# A helical minibinder against a BrnT family toxin

A phenylalanine on a short helix is the most distinctive residue of this site on a bacterial BrnT family toxin. Beside it lie a polar loop and the target's N-terminal segment, which mixes hydrophobic and acidic side chains. All structures here are models, and every reported effect on binding comes from calculation rather than experiment.

Target sequence: MEIFEGIDGFQWDVSNIEKNHLKHDVLSSECEEIFFNNPLLVFEDIKHSHHEARYYVLGKTNNNRSLFVVFAVRNKLIRVISARDMSKKERSIYETEAKKNTDV

Starting binder: EKEAEKAVKEIIKNIKEIIKTGSKEEQKKAAKAYRKLYEKYKKTMKDRRLLLKFNLALVALEKKVKQ

The two are predicted to dock like this:
Amino acid sequence: MEIFEGIDGFQWDVSNIEKNHLKHDVLSSECEEIFFNNPLLVFEDIKHSHHEARYYVLGKTNNNRSLFVVFAVRNKLIRVISARDMSKKERSIYETEAKKNTDV
Amino acid sequence: EKEAEKAVKEIIKNIKEIIKTGSKEEQKKAAKAYRKLYEKYKKTMKDRRLLLKFNLALVALEKKVKQ
Repeated sequence: MEIFEGIDGFQWDVSNIEKNHLKHDVLSSECEEIFFNNPLLVFEDIKHSHHEARYYVLGKTNNNRSLFVVFAVRNKLIRVISARDMSKKERSIYETEAKKNTDV
Repeated sequence: EKEAEKAVKEIIKNIKEIIKTGSKEEQKKAAKAYRKLYEKYKKTMKDRRLLLKFNLALVALEKKVKQ
């Protein structure tokens, strides 16, 4: 909860807007989509939180693409650091947790 | 649209309060009701920033309920 307190949107600039598209074929729009769709599983990335707090999410795009996204929060904006398709292990975790959340 | 935006702002505020002070049963009931309302507003509401805030507050509430 605290990581999303007061979030106002997304931060994109030249350093990150095409990075994941070029590297992993993930559009910035797809990264944004997962934050509007459910389930969305959020984890703190303790190992990479030395300089600033980092988090990762497992989520689905509007076209049901399963993404793993690493982000930080800067000035109440979500800044995507890296994004790629989920690994097999990550998809398994996501599907297990999604079944727990599918009841209304 | 103006009335929907006002309603969503109040819902976000209520979600935050229910997370802090609600019983488990109140949290579960609120999560179910507000998730349905989010899916309705997602289709029609133009204020994408407010929709983002709504979904993220709901994710937090749903995480609190899940045990």

The binder has three helices. Its second and third surround target Phe36, and the third continues past target Ile7, Phe4 and Leu40. Each variant carries substitutions in the binder and is compared with the incumbent, the best design up to that point.

## The Phe36 helix and adjoining loop

The first variant combines K16E and N55D. Binder Lys16 grazes target Glu5, while Asn55 rests against target Phe36 and hydrogen-bonds to Asn38 and the Phe35 backbone. Here the pair sharply lowers predicted binding. No reliable pose emerges, so any explanation is tentative: Glu16 would face a like charge, and aspartate lacks the amide hydrogen-bond donor of Asn55.

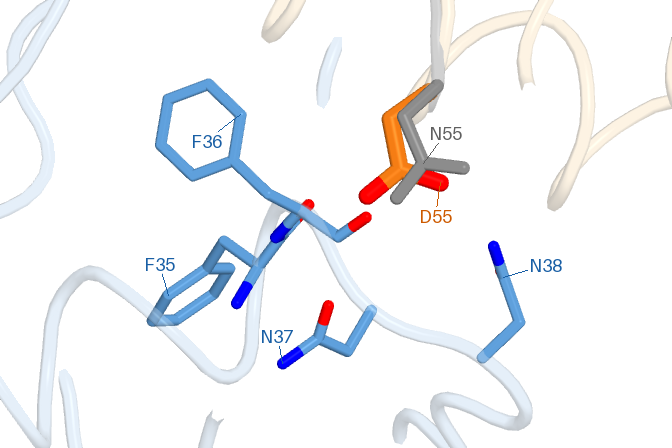
N55D, laid onto the earlier design's pose near target Phe35, Phe36, Asn37 and Asn38, with the old side chain gray, the new one orange and target residues blue. In every panel, a dashed line is a polar contact in that particular model; only those that persist from model to model count as bonds in the text.

N55Q lengthens that same amide, and V59A shortens a valine that contacts target Leu40. When both are introduced into the incumbent, predicted binding declines. Gln55 still reaches target Phe35 and Phe36 but trades Asn38 for the Asn37 backbone. Ala59 has no steady partner, and binder Lys66 loses its salt bridge to target Glu97. The longer amide may fit the loop less well, although its effect is not isolated.

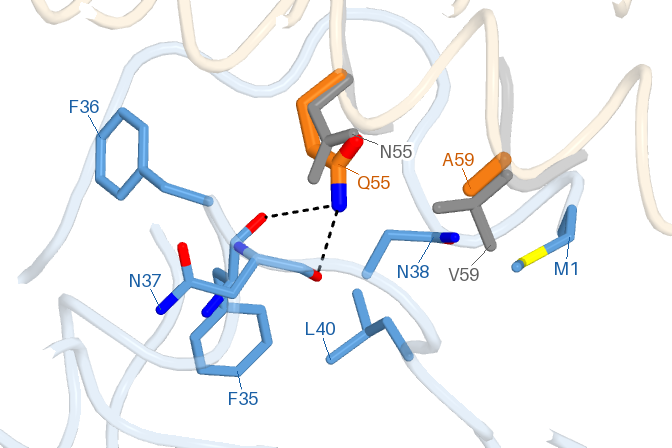
N55Q and V59A beside target Phe35, Phe36, Asn37, Asn38 and Leu40.

## The N-terminal segment and the Leu40 patch

K16W replaces the lysine that skims target Glu5, and R35Q replaces an arginine that lies against and hydrogen-bonds to target Asn38. If both are made, binding is predicted to be far better, and this variant becomes the incumbent. Trp16 lies against target Phe4 and Glu5, whereas Gln35 only brushes Asn38. Binder Lys20 gains a salt bridge to Glu5, and binder Lys53 and Val59 gain packing against Ile7 and Phe4, respectively. The broad indole plausibly covers exposed hydrophobic surface, though the two substitutions are not tested separately.

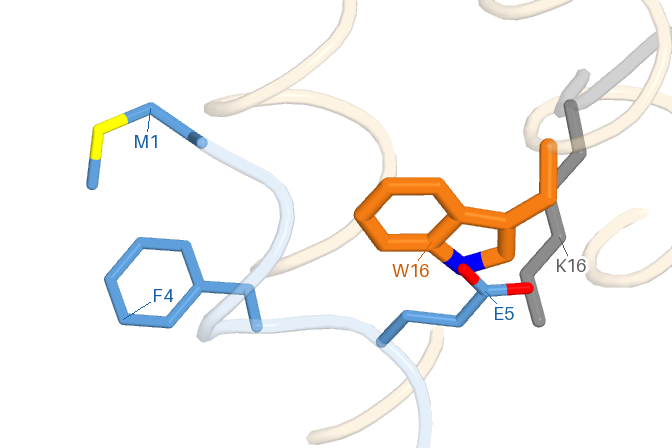
K16W beside target Met1, Phe4 and Glu5.

W16N, K53T, V59Y and K63L alter binder residues along this segment. Trp16 and Val59 share target Phe4, Lys53 engages Asp8 and Ile7, and Lys63 meets Met1 and the Val42 backbone. With these substitutions, the binder is expected to bind far less avidly. Tyr59 adds contact with target Val42, but Asn16 leaves Phe4, Thr53 keeps only the hydrogen bond to the Ile7 backbone, and Leu63 finds no steady partner. The lost aromatic cover and salt bridge probably outweigh the tyrosine's extra reach.

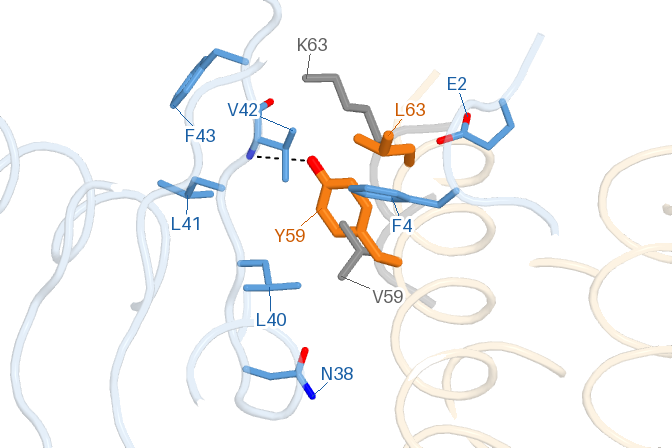
V59Y and K63L near target Phe4, Leu40 and Val42.

## Along the third helix

R48L, R49Y, L52I and K66P span the binder's third helix. Arg48 touches target Phe36, Arg49 pairs with Asp8, Leu52 covers Gly9, Phe10 and Phe36, and Lys66 pairs with Glu97. This variant, modelled in complex with the target, is seemingly a much weaker binder. Leu48 and Ile52 stay on target Phe36, and Tyr49 reaches Gly9, Phe10 and Glu32, but the salt bridges to Asp8 and Glu97 disappear. Binder Lys42 and Lys53 also lose their hydrogen bonds to the target backbone, suggesting that the new packing comes at the expense of polar anchoring.

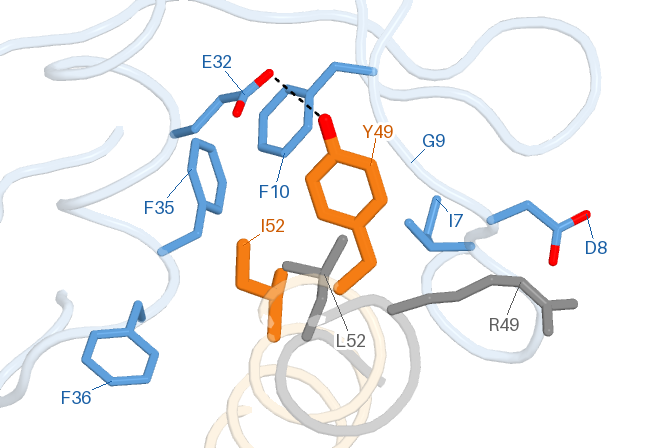
L52I and R49Y among target Asp8, Gly9, Phe10, Glu32, Phe35 and Phe36.

K32F changes a lysine that grazes target Val104, and V59W enlarges the valine on target Phe4 and Leu40. Here the substitutions keep predicted binding about steady, and the incumbent stays. Phe32 makes no lasting contact. Trp59 extends to target Ile3 and Val42 and hydrogen-bonds to the Leu40 backbone, while binder Leu56 loses Ile7 and Lys63 loses Met1 and Val42. The large ring seems to redistribute contacts without a net benefit.

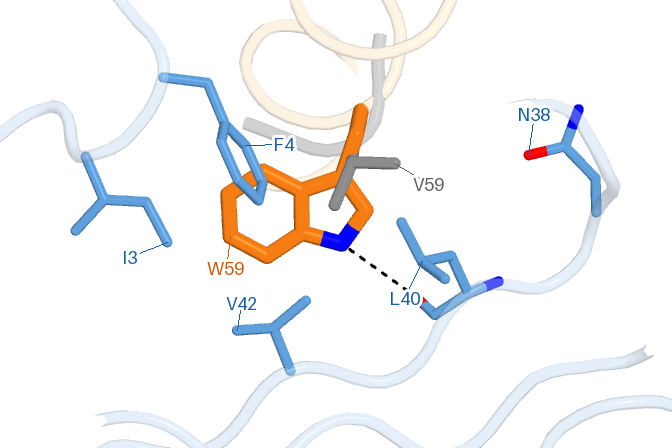
V59W beside target Ile3, Phe4, Leu40 and Val42.

Q35W and E39M replace residues that skim target Asn38. They come with R49E, at the arginine paired with target Asp8, and L56Q, at the leucine on target Phe4 and Ile7. When this set enters the incumbent, predicted binding declines steeply. The binder cannot be placed with confidence. Repulsion between Glu49 and target Asp8 and a polar amide on a hydrophobic patch are both plausible causes.

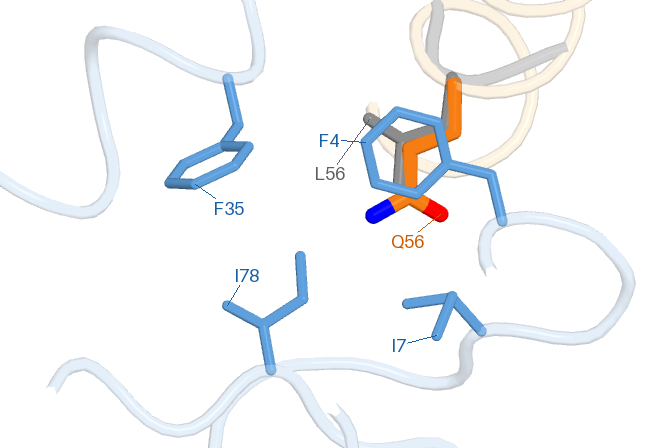
L56Q, laid onto the earlier design's pose near target Phe4, Ile7, Phe35 and Ile78.

## The Glu5 and Val42 edges

W16R replaces the indole on target Phe4 and Glu5, and K63I replaces the lysine at target Met1 and the Val42 backbone. If these are made, binding is likely to be poorer. Ile63 lies against both of its predecessor's partners but cannot form the hydrogen bond. Arg16 merely brushes target Glu5 and Gly6, and the salt bridge from binder Lys20 is lost. A positive charge is apparently no replacement for aromatic packing, even beside a glutamate.

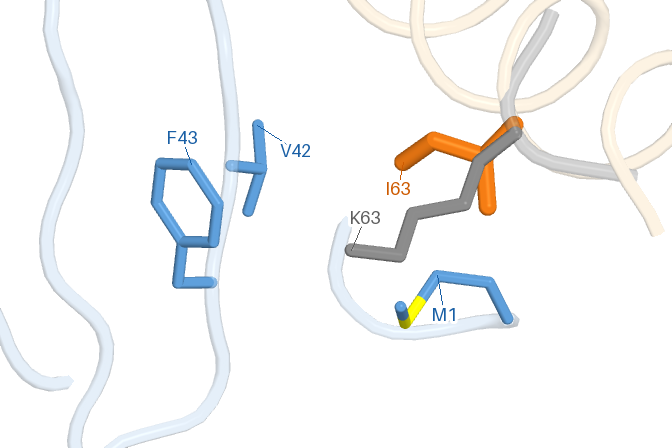
K63I near target Met1, Val42 and Phe43.

Q35L changes the glutamine at the fringe of target Asn38, while V59A trims the valine on target Phe4 and Leu40. With this pair, the binder may well bind much as before, and neither substitution is retained. Leu35 settles against Asn38, Ala59 only grazes its partners, and binder Trp16 spreads onto target Met1 and Glu2. Such gains may offset the smaller side chain. The tolerance of alanine here also hints that N55Q contributed to the earlier decline, although the background differs.

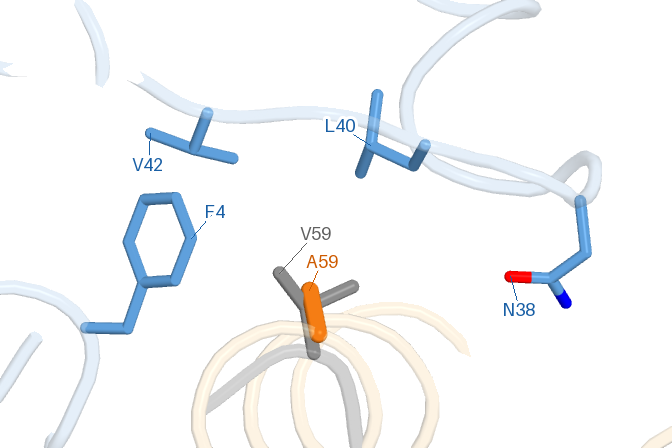
V59A near target Phe4, Asn38, Leu40 and Val42.

W16N and K63E, at the binder residues on target Phe4 and Glu5 and on Met1 and Val42, respectively, accompany L37E and K40Q, where there is no steady contact. The modelled variant is seemingly a weaker binder. Asn16 has no lasting partner, and binder Lys20 again loses target Glu5. Glu63 keeps Met1 but not the hydrogen bond to Val42, and Glu37 and Gln40 remain unengaged. Removal of the indole is a likely contributor.

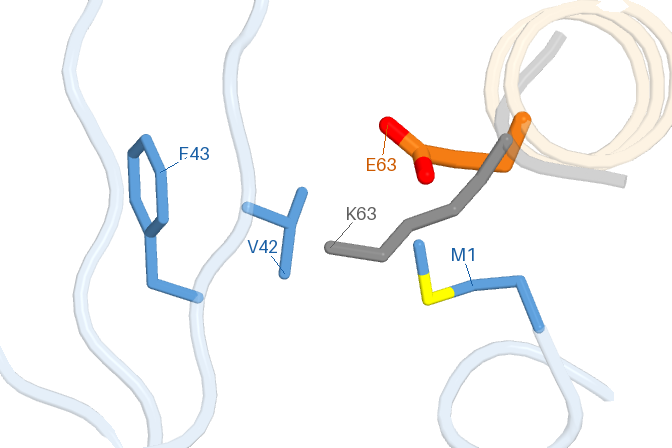
K63E beside target Met1, Val42 and Phe43.

## The hydrophobic center and the periphery

L52P and L56A replace leucines one helical turn apart, the first on target Gly9, Phe10 and Phe36 and the second on Phe4 and Ile7. Here the pair greatly lowers predicted binding. No dependable pose remains. Proline probably distorts the binder's third helix, and alanine would leave much of the hydrophobic patch uncovered.

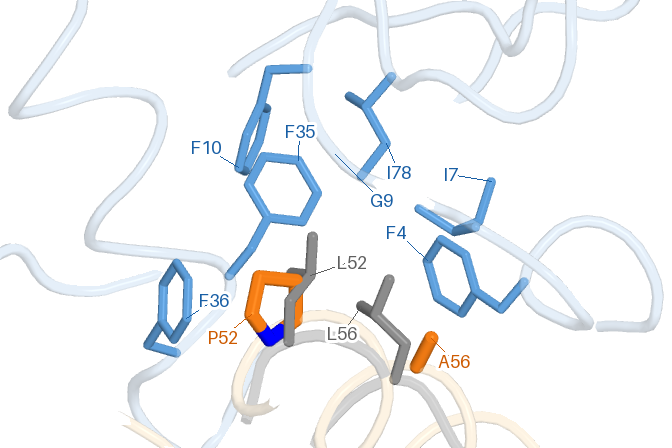
L52P and L56A, laid onto the earlier design's pose near target Phe4, Ile7, Phe10, Phe35 and Phe36.

K2R, K9R and N14D alter first-helix residues with no steady target contact, and K63E again replaces the lysine at target Met1 and Val42. When these are introduced, predicted binding holds roughly steady, leaving the incumbent in place. The first-helix residues stay unengaged, and Glu63 again keeps only Met1. The hydrogen bond to Val42 thus looks dispensable, which points toward W16N as the costlier change in the earlier variant containing K63E.

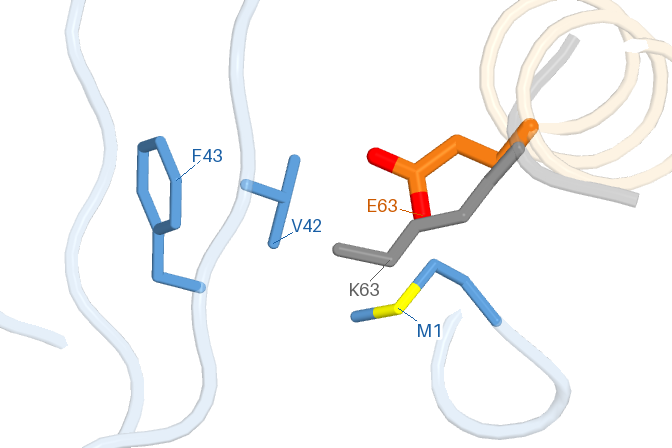
K63E with target Met1, Val42 and Phe43.

E1Q, E3M and D47S remove acidic residues that make no lasting contact, and K20R replaces the lysine paired with target Glu5. If all four are made, binding is likely to be better, and the variant becomes the incumbent. Arg20 keeps the salt bridge, while the other new residues remain off the interface. Binder Arg48 gains a salt bridge to target Glu32, but this also appears in earlier variants that bring no improvement. The contacts therefore explain little, though a more positive binder may suit this acidic site.

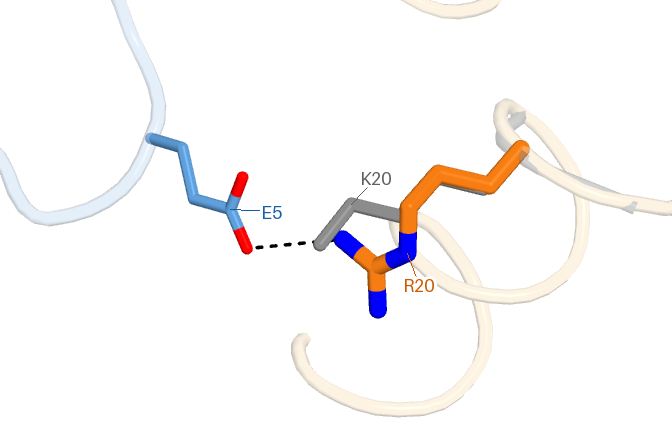
K20R opposite target Glu5.

R20K restores the lysine opposite target Glu5. It comes with I18L and K29E, both without steady contacts, and A60S, at an alanine that grazes target Met1. With these substitutions, the binder is expected to bind about as before, and the incumbent is kept. Lys20 maintains the salt bridge, Ser60 brushes target Glu2 and Phe4, and Leu18 and Glu29 remain unengaged. Either basic residue appears adequate at position 20.

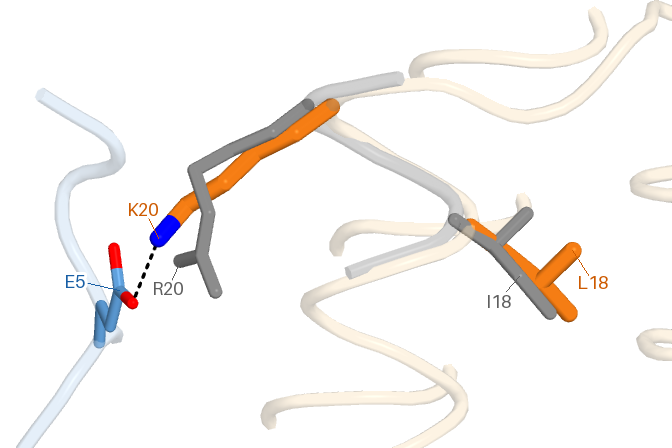
R20K and I18L, with target Glu5.

## Polar contacts around Asp8 and Phe36

K42Q, R49G, V59T and A60K are made together. Binder Lys42 lies against target Phe36 and hydrogen-bonds to its backbone and to Asn37. Arg49 pairs with target Asp8, Val59 covers Phe4 and Leu40, and Ala60 skims Met1. In the model, this variant is seemingly a far weaker binder. Gln42 keeps the hydrogen bonds without the packing, Gly49 loses Asp8, and both Thr59 and binder Leu56 lose Phe4. A new salt bridge from Lys60 to target Glu2 apparently cannot compensate, and glycine may also loosen the helix.

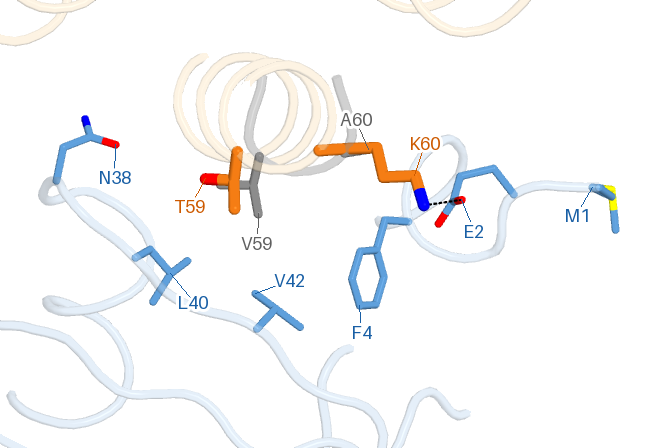
V59T and A60K near target Met1, Glu2, Phe4 and Leu40.

Q35N, R48Y, K53A and K63S follow. Binder Gln35 grazes target Asn38, Arg48 engages Glu32 and Phe36, Lys53 engages Ile7 and Asp8, and Lys63 meets Met1 and Val42. Here the set lowers predicted binding. Tyr48 covers target Phe10 and Phe36 and hydrogen-bonds to Glu32, while Asn35, Ala53 and Ser63 only brush their partners. The lost salt bridges are a likely cause, especially that of Lys53, whose backbone hydrogen bond and packing go with it.

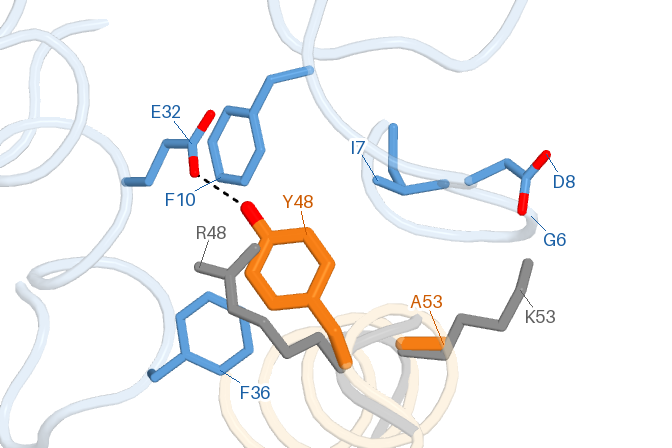
R48Y and K53A near target Ile7, Asp8, Phe10, Glu32 and Phe36.

W16K returns lysine to the position on target Phe4 and Glu5, and K42S shortens the lysine at target Phe36 and Asn37. When both are introduced into the incumbent, predicted binding declines sharply. Lys16 takes over the Glu5 salt bridge from binder Arg20 but leaves Phe4, and Ser42 makes no steady contact. Both flanks of the interface are probably weakened at once.

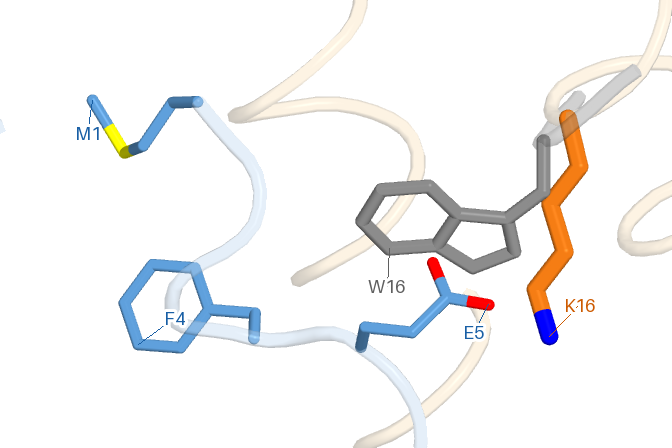
W16K beside target Met1, Phe4 and Glu5.

## What the site favors

The best design carries K16W and R35Q together with E1Q, E3M, K20R and D47S. Its interface is modelled with confidence, and it is predicted to bind far better than the starting design.

Final binder: QKMAEKAVKEIIKNIWEIIRTGSKEEQKKAAKAYQKLYEKYKKTMKSRRLLLKFNLALVALEKKVKQ

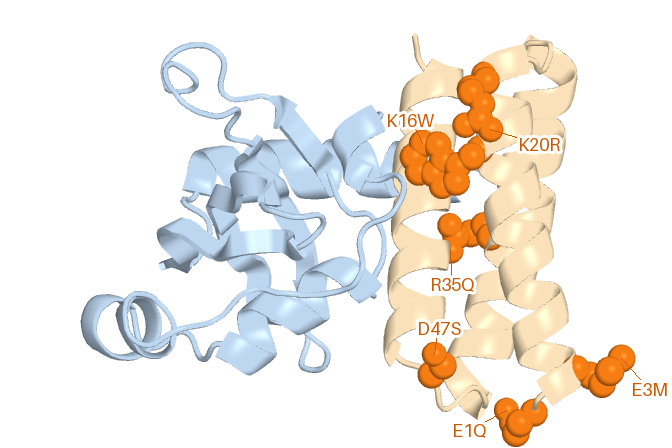
The whole final complex, with the target pale blue, the binder pale orange and the side chains that differ from the start as orange spheres.

Although every substitution is judged in combination with others, the predictions favor a hydrophobic center with an aromatic flank. Binder Leu52 and Leu56 cover target Phe36, Phe10, Ile7 and Phe4, and Trp16 extends that cover over Phe4. Every variant that replaces this tryptophan fares worse. Around target Phe36, the models favor the short amide of binder Asn55 and the long side chain of Lys42, supported by Tyr38 and Leu51, which no variant tests.

At the rim, the predictions favor basic residues facing the target's acids: arginine or lysine at binder position 20 for Glu5, Arg49 and Lys53 for Asp8, Arg48 for Glu32 and Lys66 for Glu97. Binder positions 35, 59 and 63 appear more permissive, and extra bulk at 59 brings no evident gain. The changes to avoid, on these predictions, are acidic residues opposite the target's acids, proline or glycine within the third helix, small or polar replacements for the central leucines and Trp16, and new packing that sacrifices the salt bridges and backbone hydrogen bonds around target Asp8 and Phe36.